User: The target is L-rhamnose mutarotase from Gammaproteobacteria: MSQTQQYCLILTLRDDAELIRQYDEYHQAGNVWPEVIKNICESGILDMQIYRHGEILVLLITASELFSFENMALRDRNNPKVVEWEQLMNRFHAVDDMTTTHKKWNVAKNVFDLKQHLISKG

The starting binder is a nanobody, numbered sequentially along its chain: QVQLVESGGGLVQAGGSLRLSCAASGFTVRTNNIHWYRQAPGKEREWVAAIAKNSGNTHYADSVKGRFTISRDNAKNTVYLQMNSLKPEDTAVYYCNVEGIDDDGNIHFYWGQGTQVTVSA

This is the structural model for those sequences.
Amino acid sequence: MSQTQQYCLILTLRDDAELIRQYDEYHQAGNVWPEVIKNICESGILDMQIYRHGEILVLLITASELFSFENMALRDRNNPKVVEWEQLMNRFHAVDDMTTTHKKWNVAKNVFDLKQHLISKG
Amino acid sequence: QVQLVESGGGLVQAGGSLRLSCAASGFTVRTNNIHWYRQAPGKEREWVAAIAKNSGNTHYADSVKGRFTISRDNAKNTVYLQMNSLKPEDTAVYYCNVEGIDDDGNIHFYWGQGTQVTVSA
Repeated sequence: MSQTQQYCLILTLRDDAELIRQYDEYHQAGNVWPEVIKNICESGILDMQIYRHGEILVLLITASELFSFENMALRDRNNPKVVEWEQLMNRFHAVDDMTTTHKKWNVAKNVFDLKQHLISKG
Repeated sequence: QVQLVESGGGLVQAGGSLRLSCAASGFTVRTNNIHWYRQAPGKEREWVAAIAKNSGNTHYADSVKGRFTISRDNAKNTVYLQMNSLKPEDTAVYYCNVEGIDDDGNIHFYWGQGTQVTVSA
């Protein structure tokens, strides 16, 4: 049995009600492009959810031990449909004040894990 | 500062063997996933093998399964790639890699300088 890796990532959308509505719509079941879904699965991602509160997105990933961000980036840039999807998604992302480029997903720090505080096996 | 130094490359005849080393400083190999990549002239960098943090479970690209073995020595803070039954198509610069996440949540990729492996027919 392989161990899994868990990541929580944060991203800010543009503070624009119509763009936020469109972001939600693009991620409804049936609206995400099949090629994007296939690429996510083939990158070693076992589960993925995006939550939104206001303009803040929280992305939760469960990935295999094989998963690496570099390997996924390699797959992404070699897949024209994924490239097209990411360009579309960039229109929704807030602009970084320092670089004037679209903000990227940032990894949130895990500051508490109940299982690590239980003496018995988790 | 995170640093990776590859060594052990060279010229070898087809069917031969080489052992590559990746000496790490600024982080601990046991608690990080360590990957080997390679890049042949005119081609994109490709993933070769990985050893998982903590468990030490190993993973391989299909093109190298059964011929290459990744391992680590935690006391020397070093990762190895044993390459057996080498083929001309294994000719490439080999890189080791670790991913880091900084306090701001940005993902950083750390690479060594690479070590050249040349397999003659």

All structures here are modeled, so every binding effect is a prediction, not a measurement.

The first design changes binder Glu99 to Leu and Gly105 to Ser, both in CDR3. Glu99 rests against target Ser68 and Phe69 and hydrogen-bonds to the backbone of Phe69 and Glu70, while Gly105 shares a backbone hydrogen bond with target Val107. Do these changes strengthen binding?

Model: No, predicted binding gets weaker, so the starting binder remains the template, the best design so far. The variant has no reliable pose. Leucine cannot make glutamate's side-chain hydrogen bonds, which may matter, but either change could be responsible.

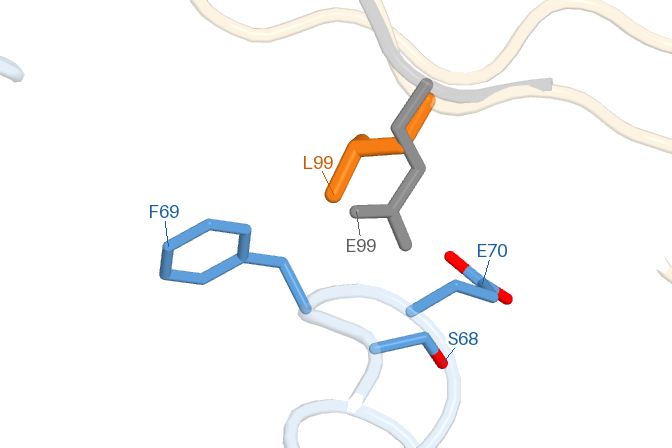
Glu99 to Leu, laid onto the template's pose, with the old side chain gray, the new one orange, and target Ser68, Phe69 and Glu70 blue. These views use one predicted model apiece and draw its polar contacts as dashes; only those that persist from model to model count as bonds in the text.

User: Binder Gly105 bonds to the backbone of target Val107, Ile107 touches target Phe69 and Val107, and Phe109 touches target Phe69 and Glu70. How does a design with Gly105 to Lys, Ile107 to Met and Phe109 to Leu compare with the template?

Model: It falls short in predicted affinity, and its placement is uncertain. Reshaping two hydrophobic side chains around target Phe69 may spoil their fit, although the lysine could also contribute.

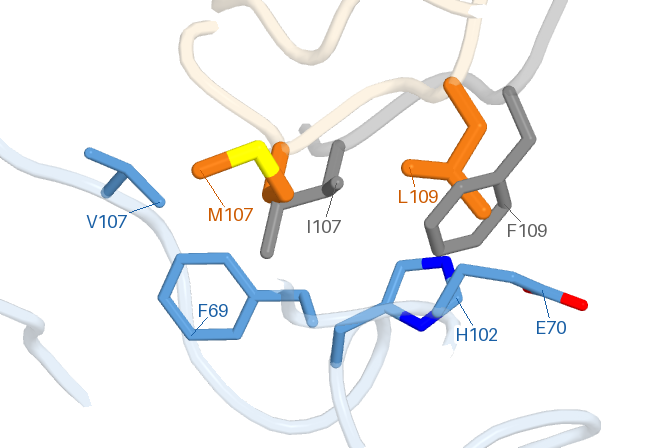
Ile107 to Met and Phe109 to Leu, near target Phe69, Glu70 and Val107.

User: Suppose Glu99 to Ala and Gly105 to Lys are introduced into the binder, at the positions bonding to the target backbone at Phe69, Glu70 and Val107. What happens to binding?

Model: It is predicted to weaken greatly, with no dependable pose. Alanine removes the carboxylate, a group well suited to accepting hydrogen bonds from exposed backbone NH groups where a helix begins, as one does at target Phe69. That is a plausible cause, though the lysine's effect is not separated.

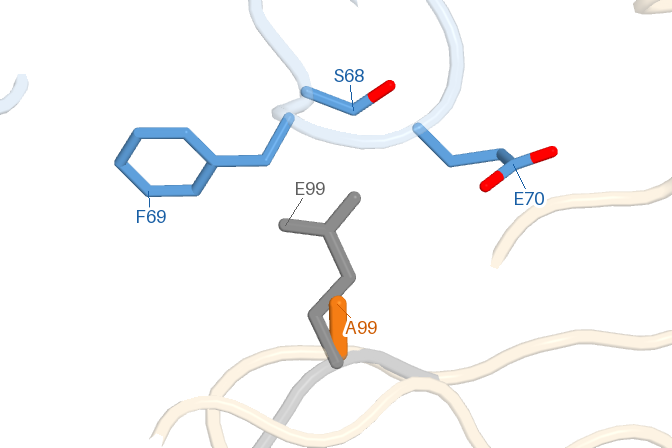
Glu99 to Ala, laid onto the template's pose beside target Ser68, Phe69 and Glu70.

User: Binder Asp104 makes a backbone hydrogen bond to target Asn106, and binder Phe109 lies against target Phe69 and Glu70. Do Asp104 to Gln and Phe109 to His strengthen binding?

Model: No, predicted binding stays about the same, and the template is kept. Both new residues retain the old contacts. A backbone bond need not depend on the side chain, and histidine's flat ring apparently stands in for phenylalanine's.

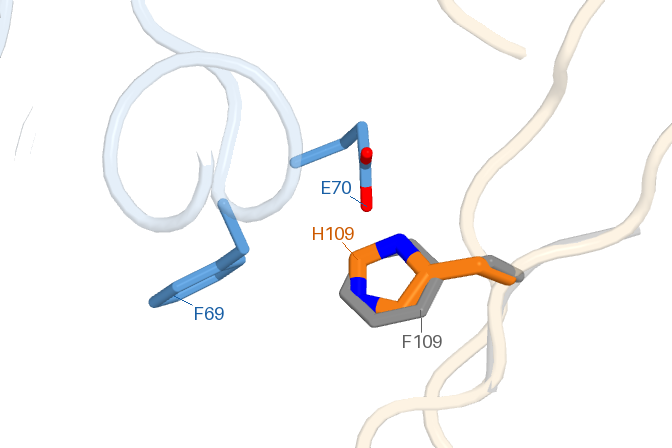
Phe109 to His, beside target Phe69 and Glu70.

User: Binder Ser55 in CDR2 hydrogen-bonds to target Glu65, and binder Ile107 contacts target Phe69 and Val107. How does Ser55 to Ile with Ile107 to Val compare with the template?

Model: Its computed binding falls short, and no clear pose emerges. Isoleucine has no hydroxyl to offer target Glu65, and valine brings one carbon fewer to the hydrophobic patch. Either loss could explain the result.

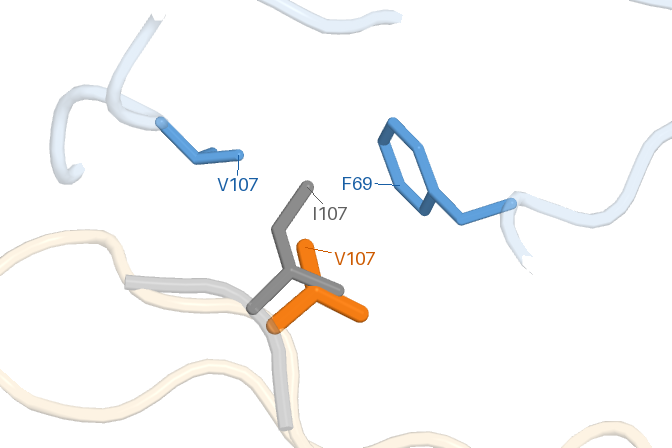
Ile107 to Val, with target Phe69 and Val107.

User: Suppose the binder takes Ile107 to Gly and Phe109 to Leu, where the old side chains together cover target Phe69, Glu70 and Val107. What happens?

Model: Binding is expected to weaken sharply, and the binder cannot be placed reliably. Glycine removes a whole side chain and loosens the loop, while leucine gives up the ring. Together they probably leave target Phe69 poorly covered.

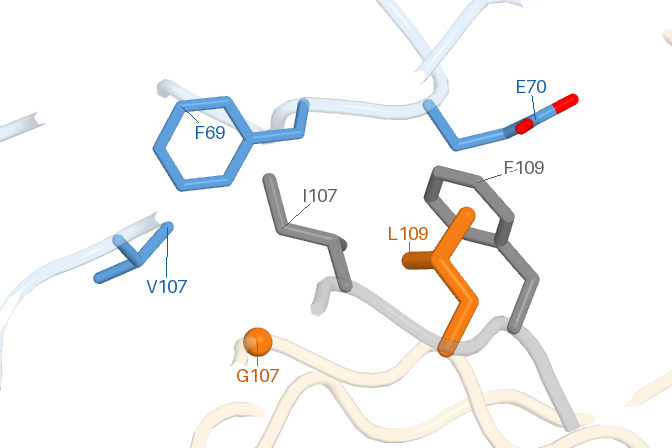
Ile107 to Gly and Phe109 to Leu, with target Phe69, Glu70 and Val107.

User: Binder Asn57 in CDR2 touches and hydrogen-bonds to target Glu65, and the backbone of binder Asp104 bonds to target Asn106. Do Asn57 to Ser and Asp104 to Gln strengthen binding?

Model: No, modeled binding is about the same, so neither is carried forward. Ser57 keeps the hydrogen bond without the packing, and Gln104 only grazes target Asn106. Binder Asn33 switches its bond from target Gln5 to the Glu65 backbone, binder Ile101 meets target Tyr7, and binder His35 leaves target Ser68. These small gains and losses may cancel.

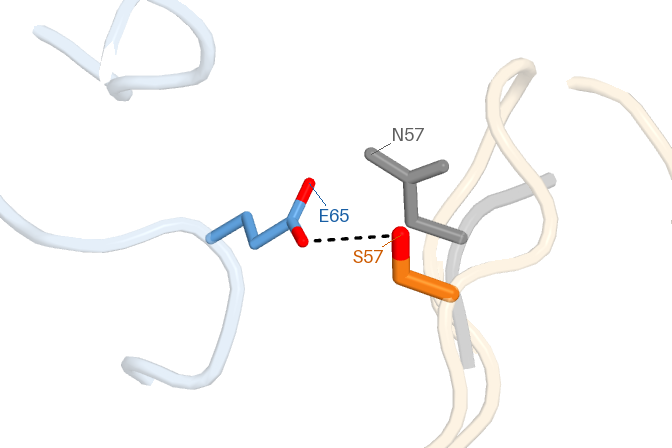
Asn57 to Ser, next to target Glu65.

User: How does Glu99 to Arg alone compare with the template? The binder's glutamate touches target Ser68 and Phe69 and bonds to the backbone of Phe69 and Glu70.

Model: It falls far short in predicted affinity and has no trustworthy pose. Arginine is longer, positive and a hydrogen-bond donor, so it probably suits the start of the target helix poorly. This single change shows that position 99 is sensitive by itself.

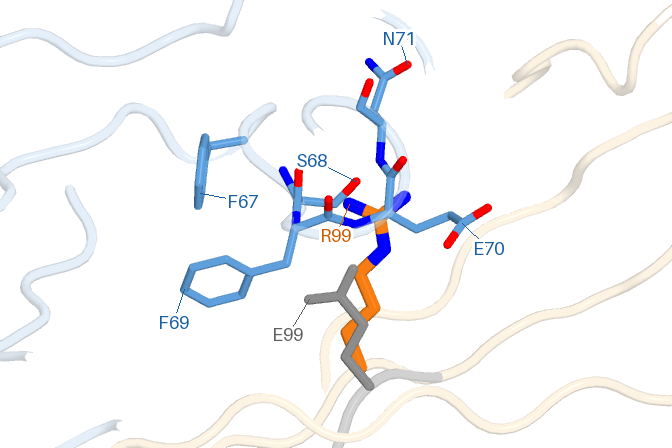
Glu99 to Arg, laid onto the template's pose beside target Phe67 through Asn71.

User: Suppose that same contact with target Ser68, Phe69 and Glu70 is changed by Glu99 to Trp. What happens to binding?

Model: It is predicted to become much weaker, again without a settled pose. The bulky indole cannot accept hydrogen bonds as the carboxylate does, and it may also crowd the site.

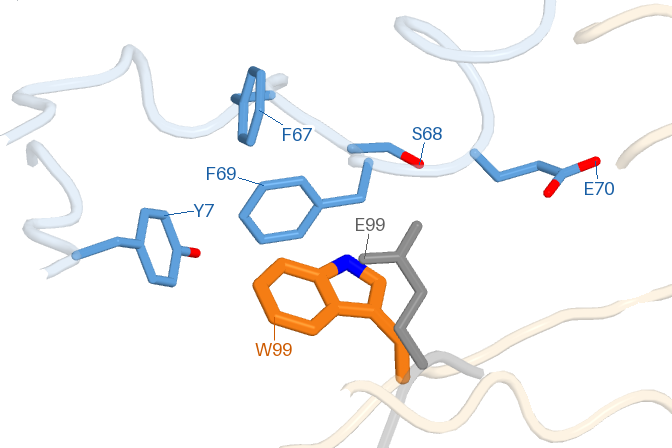
Glu99 to Trp, with target Tyr7 and Phe67 through Glu70.

User: Binder His59 in CDR2 sits against target Leu66. Does His59 to Met strengthen binding?

Model: Yes, it greatly strengthens predicted binding, and this design becomes the template. Met59 still contacts target Leu66, now joined by binder Asn33 and Ala50. Asn33 also trades its hydrogen bond to target Gln5 for one to the Glu65 backbone. Flexible, nonpolar methionine probably fits the leucine better than a polar ring does, letting neighboring residues close around it.

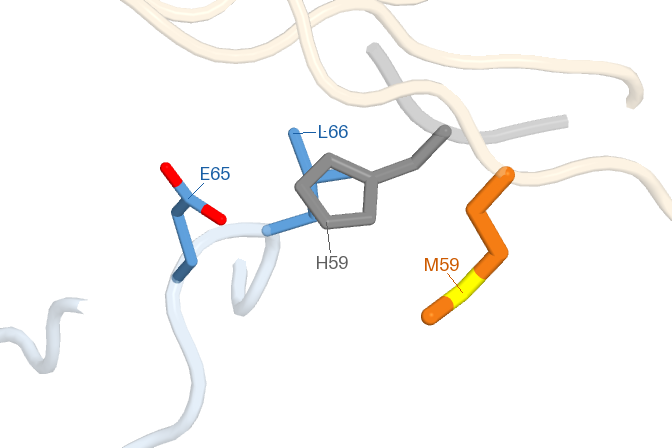
His59 to Met, beside target Glu65 and Leu66.

User: Binder Asn106 hydrogen-bonds to the target's own Asn106, and binder Phe109 touches target Phe69 and Glu70. How does Asn106 to Gln with Phe109 to Tyr compare with the new template?

Model: It matches the template closely in predicted affinity and is not adopted. Gln106 keeps the hydrogen bond and Tyr109 keeps both contacts, presumably because an amide replaces an amide and a ring replaces a ring.

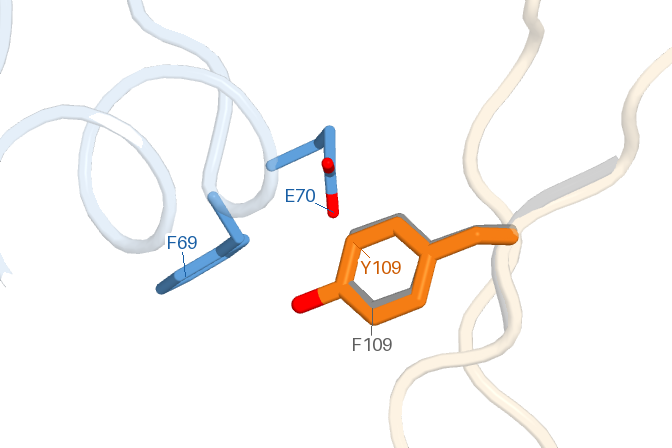
Phe109 to Tyr, with target Phe69 and Glu70.

User: In this template, the backbone of binder Gly105 bonds to target Asn106 and Val107. Suppose Gly105 to Phe is introduced. What happens?

Model: Binding is expected to weaken. Phe105 keeps the bond to target Val107 and reaches Lys109, but its bond to target Asn106 disappears, as does the contact between binder Ile101 and target Tyr7. Glycine may permit a loop shape that a large side chain disturbs.

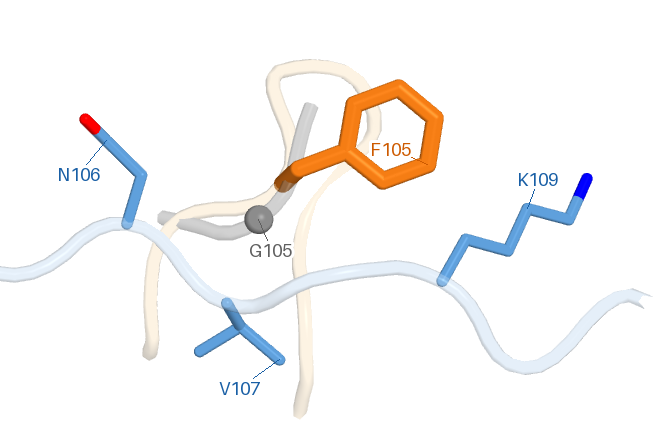
Gly105 to Phe, near target Asn106, Val107 and Lys109.

User: Binder Ala50 touches target Leu66, and binder Ala52 touches Glu65 and Leu66. Binder Glu99 holds target Ser68, Phe69 and Glu70, now including a hydrogen bond to Ser68. Do Ala50 to Tyr, Ala52 to Phe and Glu99 to Leu strengthen binding?

Model: No, computed binding gets far weaker, and the pose is unresolved. Two large rings in CDR2 may overfill the space around target Leu66, while leucine removes the glutamate's hydrogen bonds. Their separate costs cannot be told apart.

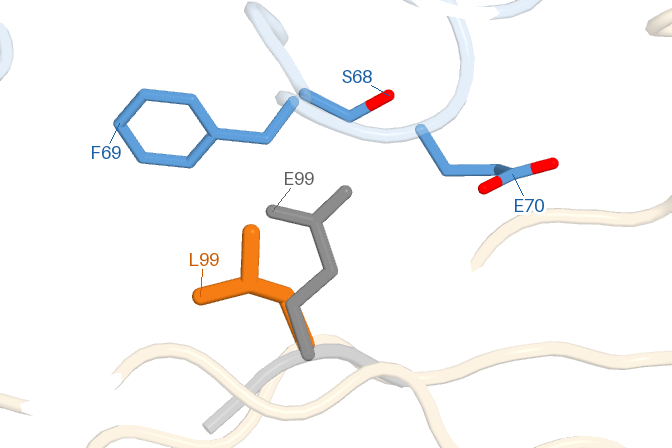
Glu99 to Leu, laid onto the template's pose near target Ser68, Phe69 and Glu70.

User: How does Phe109 to Tyr alone, at the binder's contact with target Phe69 and Glu70, compare with the template?

Model: The two match closely in predicted binding, so the template stays. Tyr109 touches the same residues, and its hydroxyl appears to add little.

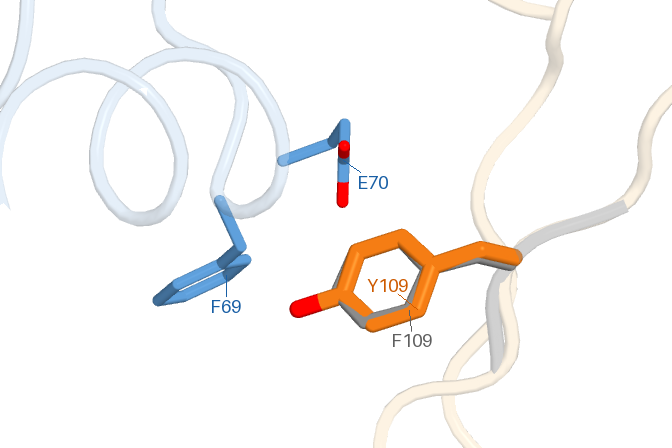
Phe109 to Tyr as a single change, beside target Phe69 and Glu70.

User: Suppose Glu99 to Phe replaces the binder residue that hydrogen-bonds to target Ser68 and the backbone of Phe69 and Glu70. What happens?

Model: Predicted binding drops steeply, with no credible pose. Small, aliphatic, positive and aromatic replacements all appear in weaker designs, which points to the missing carboxylate more than to size alone.

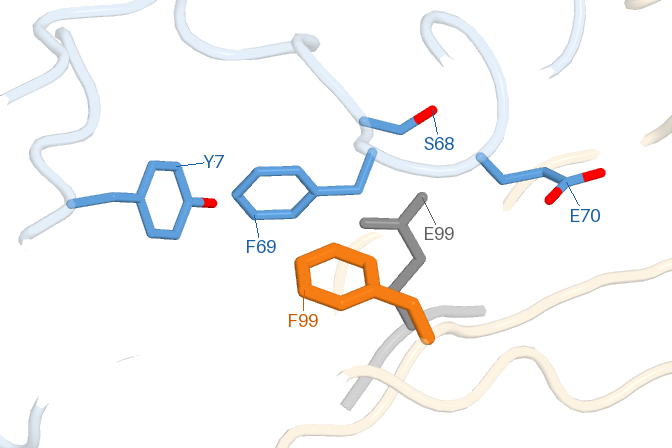
Glu99 to Phe, with target Tyr7, Ser68, Phe69 and Glu70.

User: In the template's CDR3, Asp104 only brushes target Asn106, His108 has no consistent target contact, and Phe109 touches target Phe69 and Glu70. Do Asp104 to Gln, His108 to Leu and Phe109 to Tyr strengthen binding?

Model: Yes, predicted binding strengthens, and all three join Met59 in the template. Gln104 makes a backbone hydrogen bond to target Asn106, Tyr109 keeps the ring's contacts, and Leu108 has no steady partner on the target. Binder Arg45, in the framework, gains a salt bridge with target Glu70. The changes at 104 and 109 also occur in designs with little effect, so Leu108 or the combination may reposition the loop, but the contacts do not settle the cause.

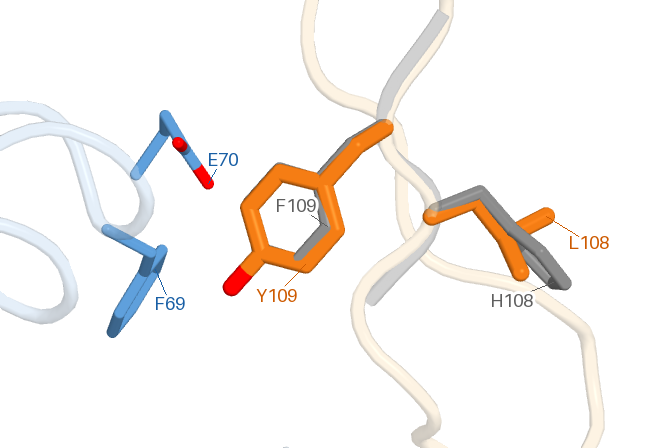
His108 to Leu and Phe109 to Tyr, with target Phe69 and Glu70.

User: Binder Ile101 touches target Val107, and binder Tyr109 touches target Phe69 and Glu70. How does Ile101 to Arg with Tyr109 to Gln compare with this template?

Model: It outperforms the template in predicted affinity, and both changes are kept. Arg101 lies against target Tyr7 and hydrogen-bonds to the backbone of Ala108, while Gln109 touches only target Glu70. Binder Gln104 and Asn106 lose their bonds to target Asn106, and binder Gly105 loses its bond to target Val107. Arginine's long reach may provide an anchor that outweighs those losses, but neither change is tested alone.

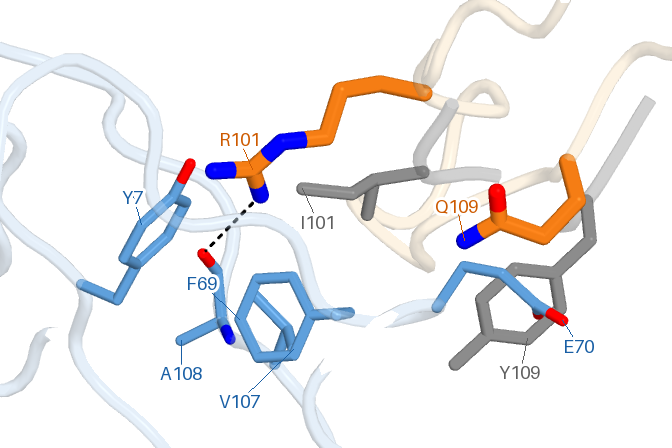
Ile101 to Arg and Tyr109 to Gln, with target Tyr7, Phe69, Glu70, Val107 and Ala108.

User: Which design is best overall, and what does this target want from a binder?

Model: The best carries His59 to Met, Ile101 to Arg, Asp104 to Gln, His108 to Leu and Phe109 to Gln. Its predicted binding is far better than the starting binder's, and its interface is modeled with confidence. Its sequence is: QVQLVESGGGLVQAGGSLRLSCAASGFTVRTNNIHWYRQAPGKEREWVAAIAKNSGNTMYADSVKGRFTISRDNAKNTVYLQMNSLKPEDTAVYYCNVEGRDDQGNILQYWGQGTQVTVSA

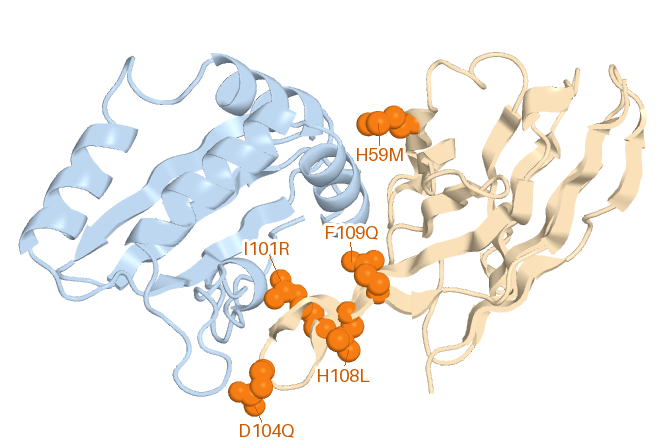
The whole final complex, with the target pale blue, the binder pale orange, and side chains that differ from the start as orange spheres.

The predictions favor glutamate at binder position 99, bonding to the backbone of target Phe69 and Glu70. They also favor a snug nonpolar setting for target Leu66, made by binder Met59 with the small Ala50 and Ala52, and hydrogen-bond donors at binder positions 55 and 57 for target Glu65. In the framework, Tyr37, Trp47 and Trp111 lie along the target helix, while Glu44 and Arg45 form salt bridges with target Arg77 and Glu70, respectively, although none of these positions is varied.

In CDR3, the favored design keeps hydrophobic Ile107 against target Phe69 and Val107, and combines Arg101, reaching target Tyr7 and Ala108, with Gln109. Position 109 also tolerates phenylalanine, tyrosine or histidine, and the hydrogen bonds from binder positions 104 to 106 appear replaceable. The predictions argue against replacing Glu99 or putting a bulky residue at Gly105. Less certainly, since these changes come only in combinations, they disfavor shrinking Ile107, placing leucine at 109, removing the Ser55 hydroxyl, or crowding positions 50 and 52 with large rings.